# Reading a Minibinder Interface on Head Decoration Protein

This site on head decoration protein poses a mixed chemical problem. Nonpolar side chains lie among tyrosines, exposed backbone groups and a charged arginine, so a binder has to cover greasy surface without stranding polar atoms. The candidate is a helical minibinder of 63 residues.

Target sequence: MTVLTMSPTRGDLLKYELNASYCREAVTLKAGTNYALGSVLGRITASGKYRLSPDAEVVGDEGAEVATAVLIEAVDATAGDRTGLVVARGPAIVSKAALVFDASVDDAAKTAVKHAELSSAGIVPRDTA

Starting binder: SENSRFDVEIFKESIKELKKMGLTKEEREALVKQFIKMIEEMPEEDREEVRRIIEEFRRYGDD

Folding the sequences together gives this model.
Amino acid sequence: MTVLTMSPTRGDLLKYELNASYCREAVTLKAGTNYALGSVLGRITASGKYRLSPDAEVVGDEGAEVATAVLIEAVDATAGDRTGLVVARGPAIVSKAALVFDASVDDAAKTAVKHAELSSAGIVPRDTA
Amino acid sequence: SENSRFDVEIFKESIKELKKMGLTKEEREALVKQFIKMIEEMPEEDREEVRRIIEEFRRYGDD
Repeated sequence: MTVLTMSPTRGDLLKYELNASYCREAVTLKAGTNYALGSVLGRITASGKYRLSPDAEVVGDEGAEVATAVLIEAVDATAGDRTGLVVARGPAIVSKAALVFDASVDDAAKTAVKHAELSSAGIVPRDTA
Repeated sequence: SENSRFDVEIFKESIKELKKMGLTKEEREALVKQFIKMIEEMPEEDREEVRRIIEEFRRYGDD
């Protein structure tokens, strides 16, 4: 028997944050995606909305290619923009295994770039705990 | 509480927690960089103590 509907919890993802009031922020998630808990997000400069951070700049979504936040709740924005709670800044530690990436981030080198970008925001990805 | 964001006692407790995690030097430096950025949001009377704690944390695993 298997629990096929089990999803990572916030505790599986977020291992440390200094203070929820400081690290967390409610943001607008761009319509068109069903965002999983652990989604690695970047901010679109023109609109201030967040989307899954792509490997490279996307016309119209410039800025999002730099990973700056991690979604800490699942949000289905398929039909329209939705508010989501993110860790937008460190000091924080997240589980690498619980992170969810845009489809364009499809190899270890691209993933490592996203880890480095999150670390620059003080959101440190770790293999364990 | 309205000042829980930058309370020195919460910060001290967080540092104790972090020391238990077996962080690498690279990981500690990333966190320290962010701790330093937030110092300006703390009450002035706490900043010197917080700086000392940050420096101790930076060096913790080096020995």

All structures and effects on binding here come from computation, not measurement. Each mutant is built on and compared with the template, the best design so far. Mutations are always in the binder, and target residues are labelled as such.

## 1. Positions 23 and 27

What follows from L23Y with E27D?

Prediction: The pair is computed to be unfavorable. In the template, loop residue Leu23 rests against target Arg126, while Glu27 in helix 2 forms a salt bridge with that arginine and touches target Val124. Aspartate keeps the charge with less reach, and tyrosine adds bulk. The mutant cannot be placed reliably, so the cause stays open.

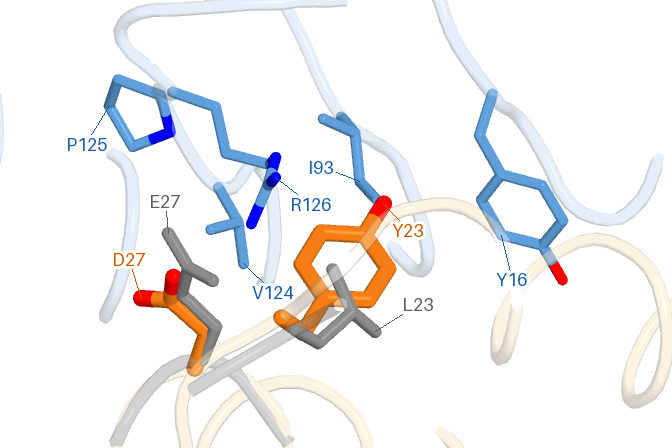
L23Y and E27D laid onto the template's pose near target Val124 and Arg126, with old side chains gray, new ones orange and target residues blue. Only one of the repeated predictions is pictured each time, with dashes for its possible hydrogen bonds; only those that persist from model to model count as bonds in the text.

## 2. Positions 30 and 35

How do A30I and F35L fare in helix 2?

Prediction: They are computed to be favorable and enter the template. Ala30 only grazes the target, whereas Ile30 packs against target Ser119 and Val124. Leu35 keeps the phenylalanine's contacts with target Leu18 and Pro91. Added nonpolar coverage at 30 is a plausible cause, though neither mutation is tested alone.

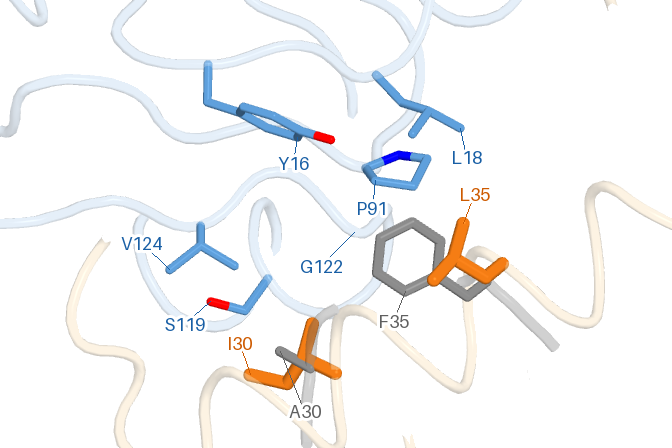
A30I and F35L with target Leu18, Pro91, Ser119 and Val124.

## 3. Positions 4 and 38

What happens with S4V and M38A?

Prediction: A favorable change is computed, and both are kept. Loop position 4 has no stable target contact either way. In helix 2, Ala38 still touches target Tyr22 but gives up the methionine's contact with target Leu18. Binder Ser14 and Leu23 recover contacts lost in the previous mutant, but these shifts do not clearly explain the gain.

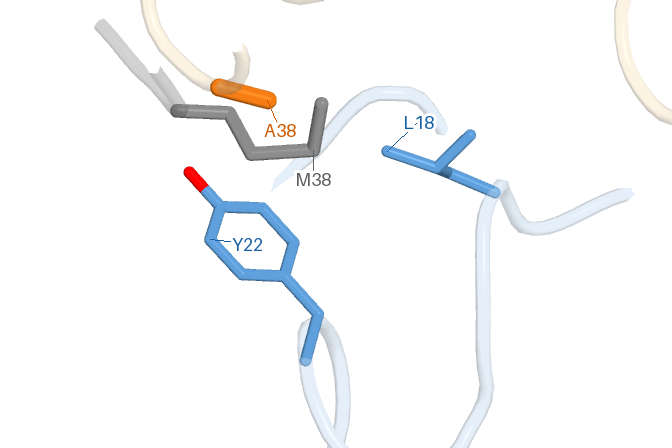
M38A with target Leu18 and Tyr22.

## 4. Positions 18 and 27

What is the effect of L18I with E27I?

Prediction: This combination is computed to be strongly unfavorable. Binder Ile18 in helix 1 meets target Tyr16, as leucine does. Ile27 still touches target Val124 but cannot form the salt bridge to target Arg126. Losing that charge pair probably matters, although branching at 18 may contribute.

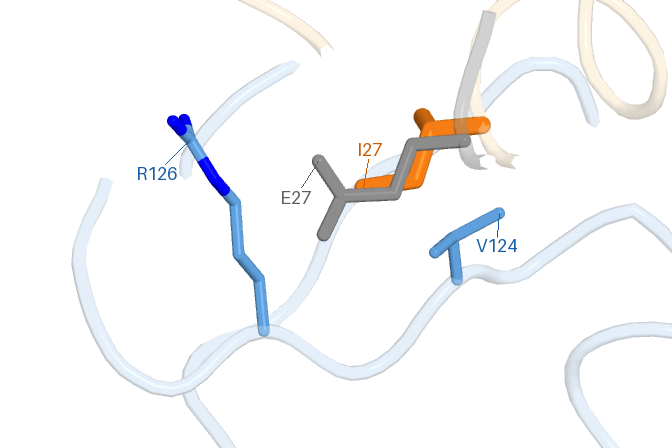
E27I with target Val124 and Arg126.

## 5. Positions 14 and 41

How does the binder respond to S14L and E41F?

Prediction: The response is computed to be very unfavorable. Ser14 in helix 1 hydrogen-bonds to and packs against target Tyr16. Leu14 bonds to it through the backbone and packs on target Leu18 instead. Phe41 in helix 2 touches target Tyr22, like the glutamate. Leucine may fit poorly where a small hydroxyl side chain sits.

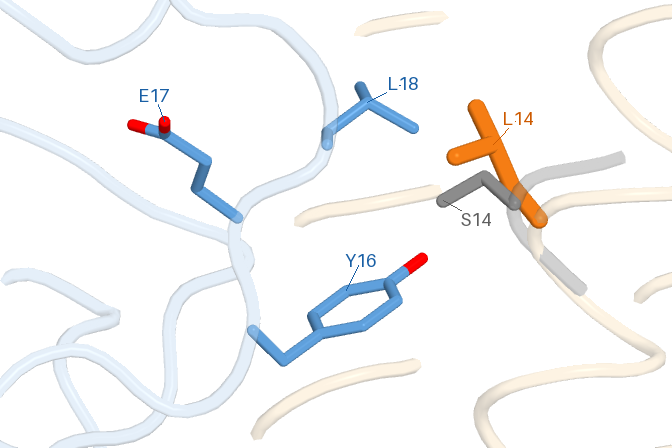
S14L with target Tyr16, Glu17 and Leu18.

## 6. Positions 18 and 31

What comes of L18M with L31I?

Prediction: The computed effect is sharply unfavorable. Binder Met18 retains the contact with target Tyr16. Leu31 in helix 2 spans target Pro91, Ile93 and Val124, but Ile31 misses Ile93. Since the isomers are similarly nonpolar, shape may be what counts here.

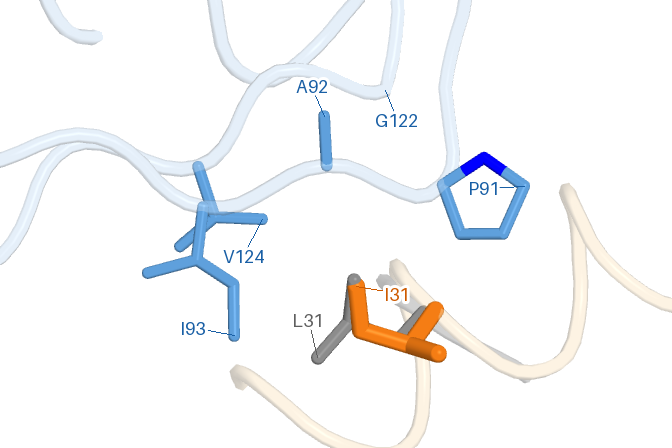
L31I with target Pro91, Ile93 and Val124.

## 7. Positions 6 and 17

Where do F6L and E17Q lead?

Prediction: Computed to be favorable, both join the template. Loop residue Leu6 keeps the phenylalanine's contacts with target Leu18 and Tyr22 and adds target Asn19. Binder Ile10 gains packing on target Leu18, while Gln17 in helix 1 largely withdraws from target Tyr16. Flexible leucine may seat this end better, though removing the charge could also help.

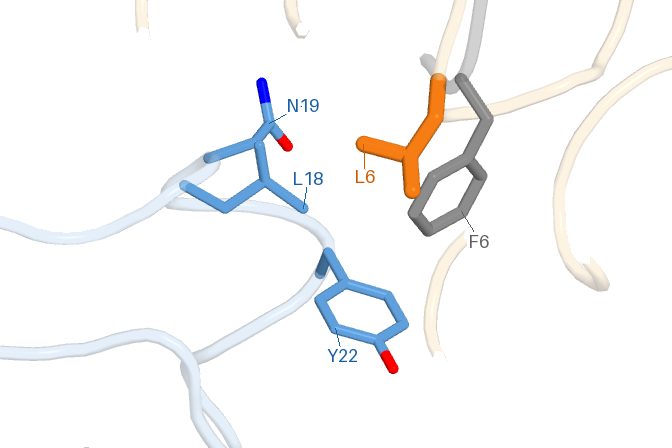
F6L with target Leu18, Asn19 and Tyr22.

## 8. Positions 10 and 21

What do I10W and M21Y do in helix 1?

Prediction: They are computed to be highly unfavorable. Trp10 still touches target Asn19 but trades isoleucine's packing on target Leu18 for a hydrogen bond to its backbone. Tyr21 keeps the methionine's contacts with target Tyr16, Ile93 and Arg126 and adds a hydrogen bond to the backbone of target Lys15. The new bonds may not repay the cost of accommodating two bulky rings.

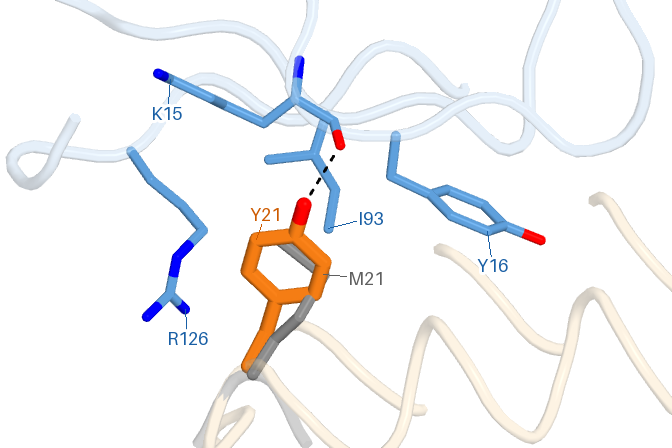
M21Y with target Lys15, Tyr16, Ile93 and Arg126.

## 9. Positions 21 and 34

How does M21I with Q34K compare?

Prediction: The pair is computed to be about neutral, so the template stands. Of the methionine's partners, Ile21 keeps only target Ile93. In helix 2, Lys34 retains glutamine's packing on target Gly90, Pro91 and Gly122, adds target Ala121 and hydrogen-bonds to the backbone of target Ser120. Gains and losses may cancel.

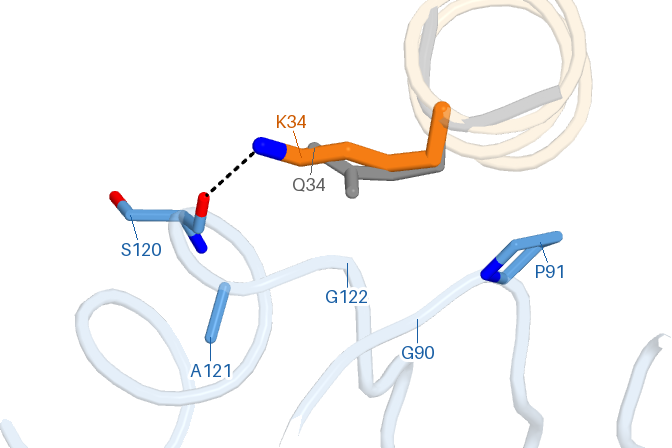
Q34K with target Gly90, Pro91, Ser120, Ala121 and Gly122.

## 10. Positions 23 and 31

What results from L23V and L31N?

Prediction: A large unfavorable change is computed. The shorter Val23 merely brushes target Arg126. Asn31 keeps target Pro91 but loses target Ile93 and Val124. A polar amide is probably a poor cover for this nonpolar patch, and as with Ile31, the contact with Ile93 disappears.

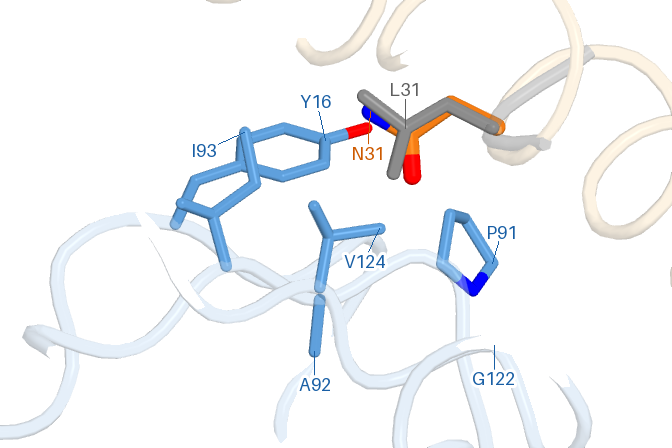
L31N with target Pro91, Ile93 and Val124.

## 11. Positions 10 and 14

What follows from I10S with S14Y?

Prediction: This mutant is computed to be strongly unfavorable. Ser10 gives up nearly all of isoleucine's packing on target Leu18 and Asn19. Tyr14 spreads over target Tyr16, Glu17, Leu18 and Pro91, bonding to the proline's backbone, but the serine's hydrogen bond is gone. Binder Leu18 also loses target Tyr16, suggesting that the ring disturbs its neighbors.

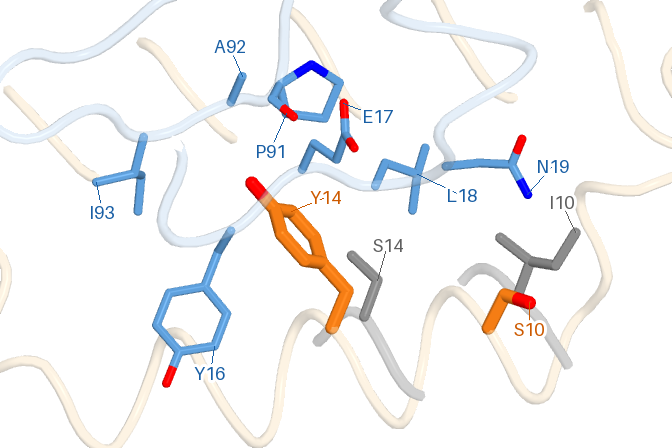
I10S and S14Y with target Tyr16, Glu17, Leu18, Asn19 and Pro91.

## 12. Positions 34 and 41

How do Q34R and E41D fare?

Prediction: Little change is computed, and neither is kept. Arg34 packs much as lysine does and hydrogen-bonds to the backbone of target Ala121. The shorter Asp41 scarcely reaches target Tyr22. Position 34 appears to tolerate long, positive side chains without clear benefit.

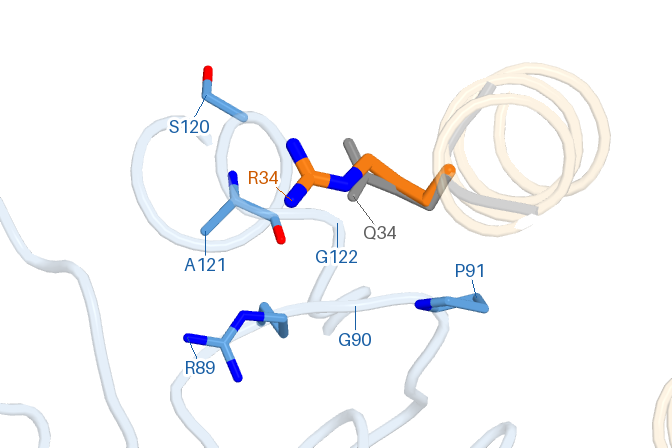
Q34R with target Gly90, Pro91, Ala121 and Gly122.

## 13. Positions 14 and 22

What happens with S14W and G22A?

Prediction: The outcome is computed to be severely unfavorable. In the template, Ser14 bonds to target Tyr16, and loop residue Gly22 uses its backbone to bond to target Arg126. The mutant has no dependable pose. Tryptophan might crowd the interface, or alanine might strain a turn suited to glycine.

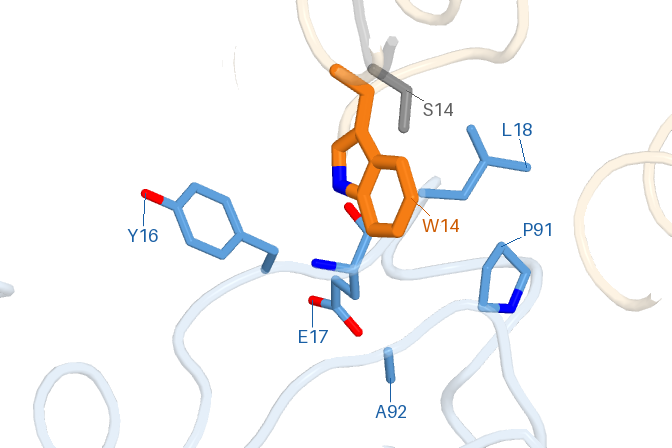
S14W with target Tyr16, Glu17, Leu18 and Pro91.

## 14. Positions 34 and 36

What is the effect of Q34H with I36R?

Prediction: These are computed to be favorable and pass into the template. Compared with glutamine, His34 exchanges packing on target Gly90 for Ala121 and hydrogen-bonds to the backbones of target Ser120 and Gly122. Its compact ring may suit this spot better than lysine or arginine. Position 36 in helix 2 has no lasting target contact before or after, though an indirect contribution is possible.

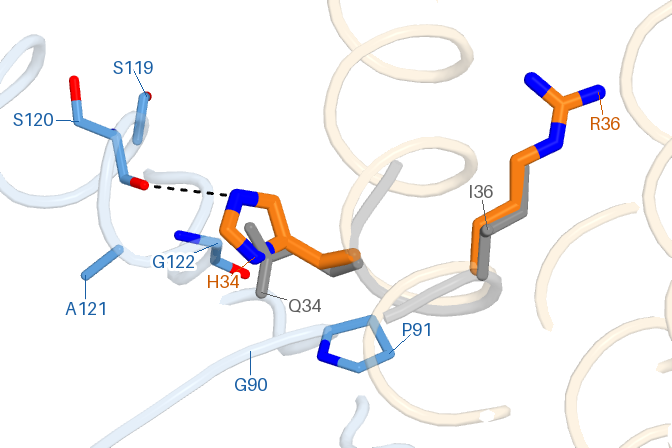
Q34H and I36R with target Pro91, Ser120, Ala121 and Gly122.

## 15. Positions 10 and 14

What comes of I10E with S14H?

Prediction: They are computed to be unfavorable. Glu10 loses isoleucine's hold on target Leu18 and Asn19, plausibly because a carboxylate prefers water. His14 preserves a hydrogen bond to target Tyr16 and adds packing on target Leu18. Either the lost coverage at 10 or the extra bulk at 14 could be responsible.

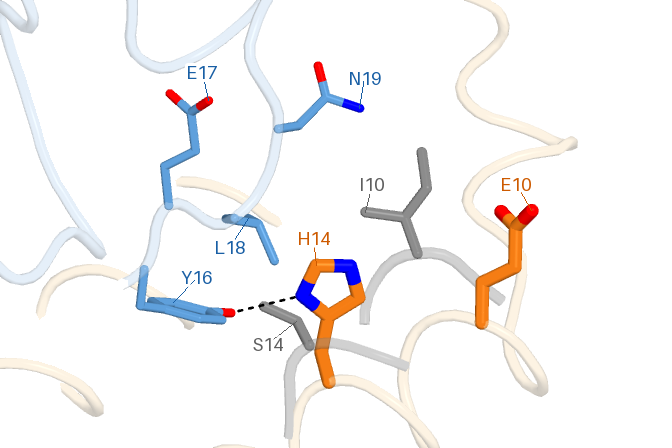
I10E and S14H with target Tyr16, Leu18 and Asn19.

## 16. Positions 10 and 45

How does I10V with E45K compare?

Prediction: The computed effect is roughly neutral, leaving the template unchanged. Val10 loses target Asn19 but still packs on target Leu18, unlike tryptophan, serine or glutamate, so that nonpolar contact may be the important one. Position 45 in helix 3 makes no persistent target contact with either charge.

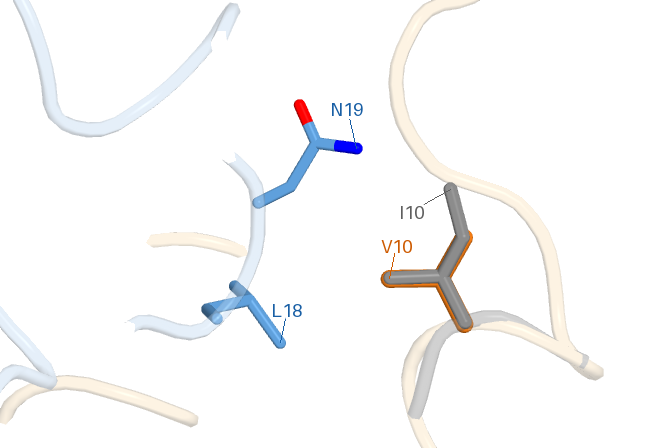
I10V with target Leu18 and Asn19.

## 17. Positions 18 and 21

Where do L18M and M21K lead?

Prediction: An unfavorable result is computed. Binder Met18 again touches target Tyr16. Lys21 keeps the backbone bond to target Arg126 and bonds to the backbone of target Lys15, but abandons packing on target Tyr16 and Ile93. A charged side chain probably covers this surface poorly, though Met18 may share the cost.

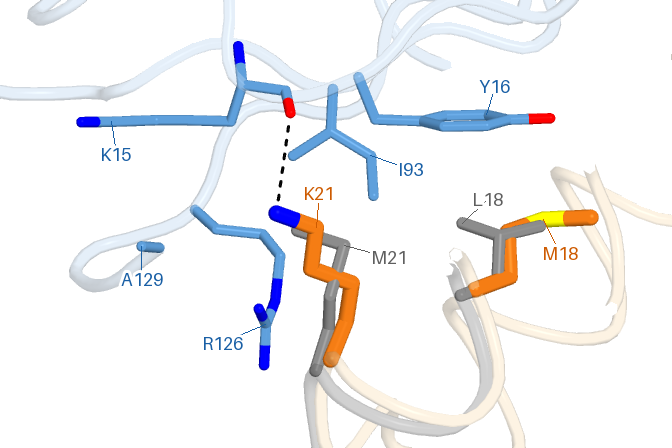
L18M and M21K with target Lys15, Tyr16, Ile93 and Arg126.

## 18. Positions 6 and 27

What do L6I and E27K do?

Prediction: Together they are computed to be very unfavorable. In the template, Leu6 packs on target Leu18, Asn19 and Tyr22, and Glu27 pairs with target Arg126. No trustworthy pose emerges for the mutant. Repulsion between Lys27 and the arginine is a reasonable inference, but isoleucine's part is unknown.

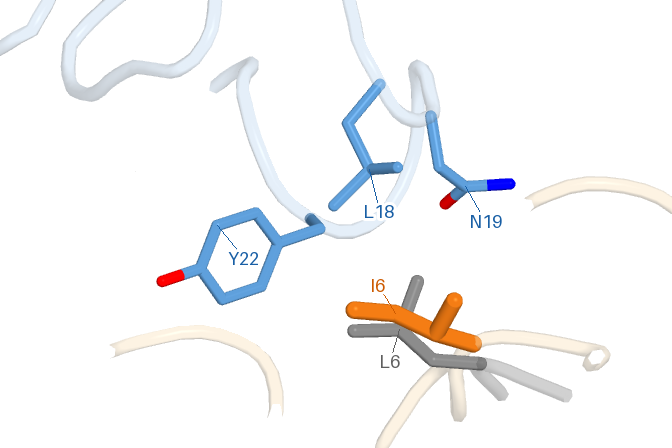
L6I laid onto the template's pose near target Leu18, Asn19 and Tyr22.

## What the predictions favor

The best design is mutant 14, which carries S4V, F6L, E17Q, A30I, Q34H, F35L, I36R and M38A. It is computed to be far more favorable than the start, with a confidently modelled interface.

Final binder: SENVRLDVEIFKESIKQLKKMGLTKEEREILVKHLRKAIEEMPEEDREEVRRIIEEFRRYGDD

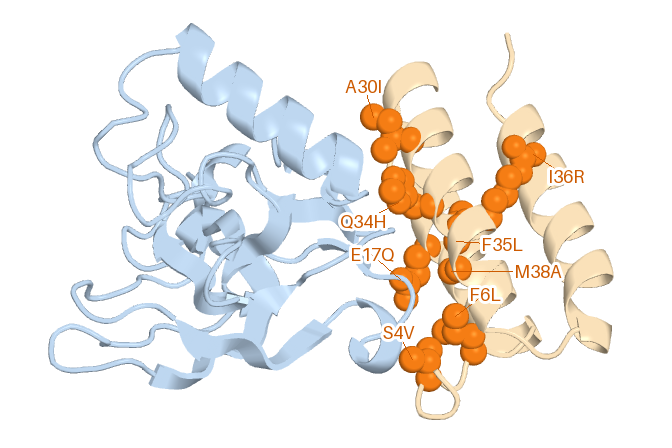
The final complex, with the target pale blue, the binder pale orange and side chains that differ from the start as orange spheres.

Because mutations come in pairs, preferences at single positions are inferred. The predictions favor medium-sized nonpolar side chains: Leu6 and isoleucine or valine at 10 on target Leu18, binder Leu18 on target Tyr16, Met21 on target Ile93, Ile30 on target Val124, and Leu31 across target Pro91, Ile93 and Val124.

They also favor three polar anchors: a small Ser14 bonded to target Tyr16, Glu27 paired with target Arg126, and His34 bonded to the backbone of target Ser120 and Gly122. Binder Gly22 and Leu23 are best left beside the arginine.

The changes to avoid, on this computed evidence, are enlarging 14, replacing Glu27 or either leucine at 18 and 31, making 10 polar or bulky, and putting tyrosine or lysine at 21.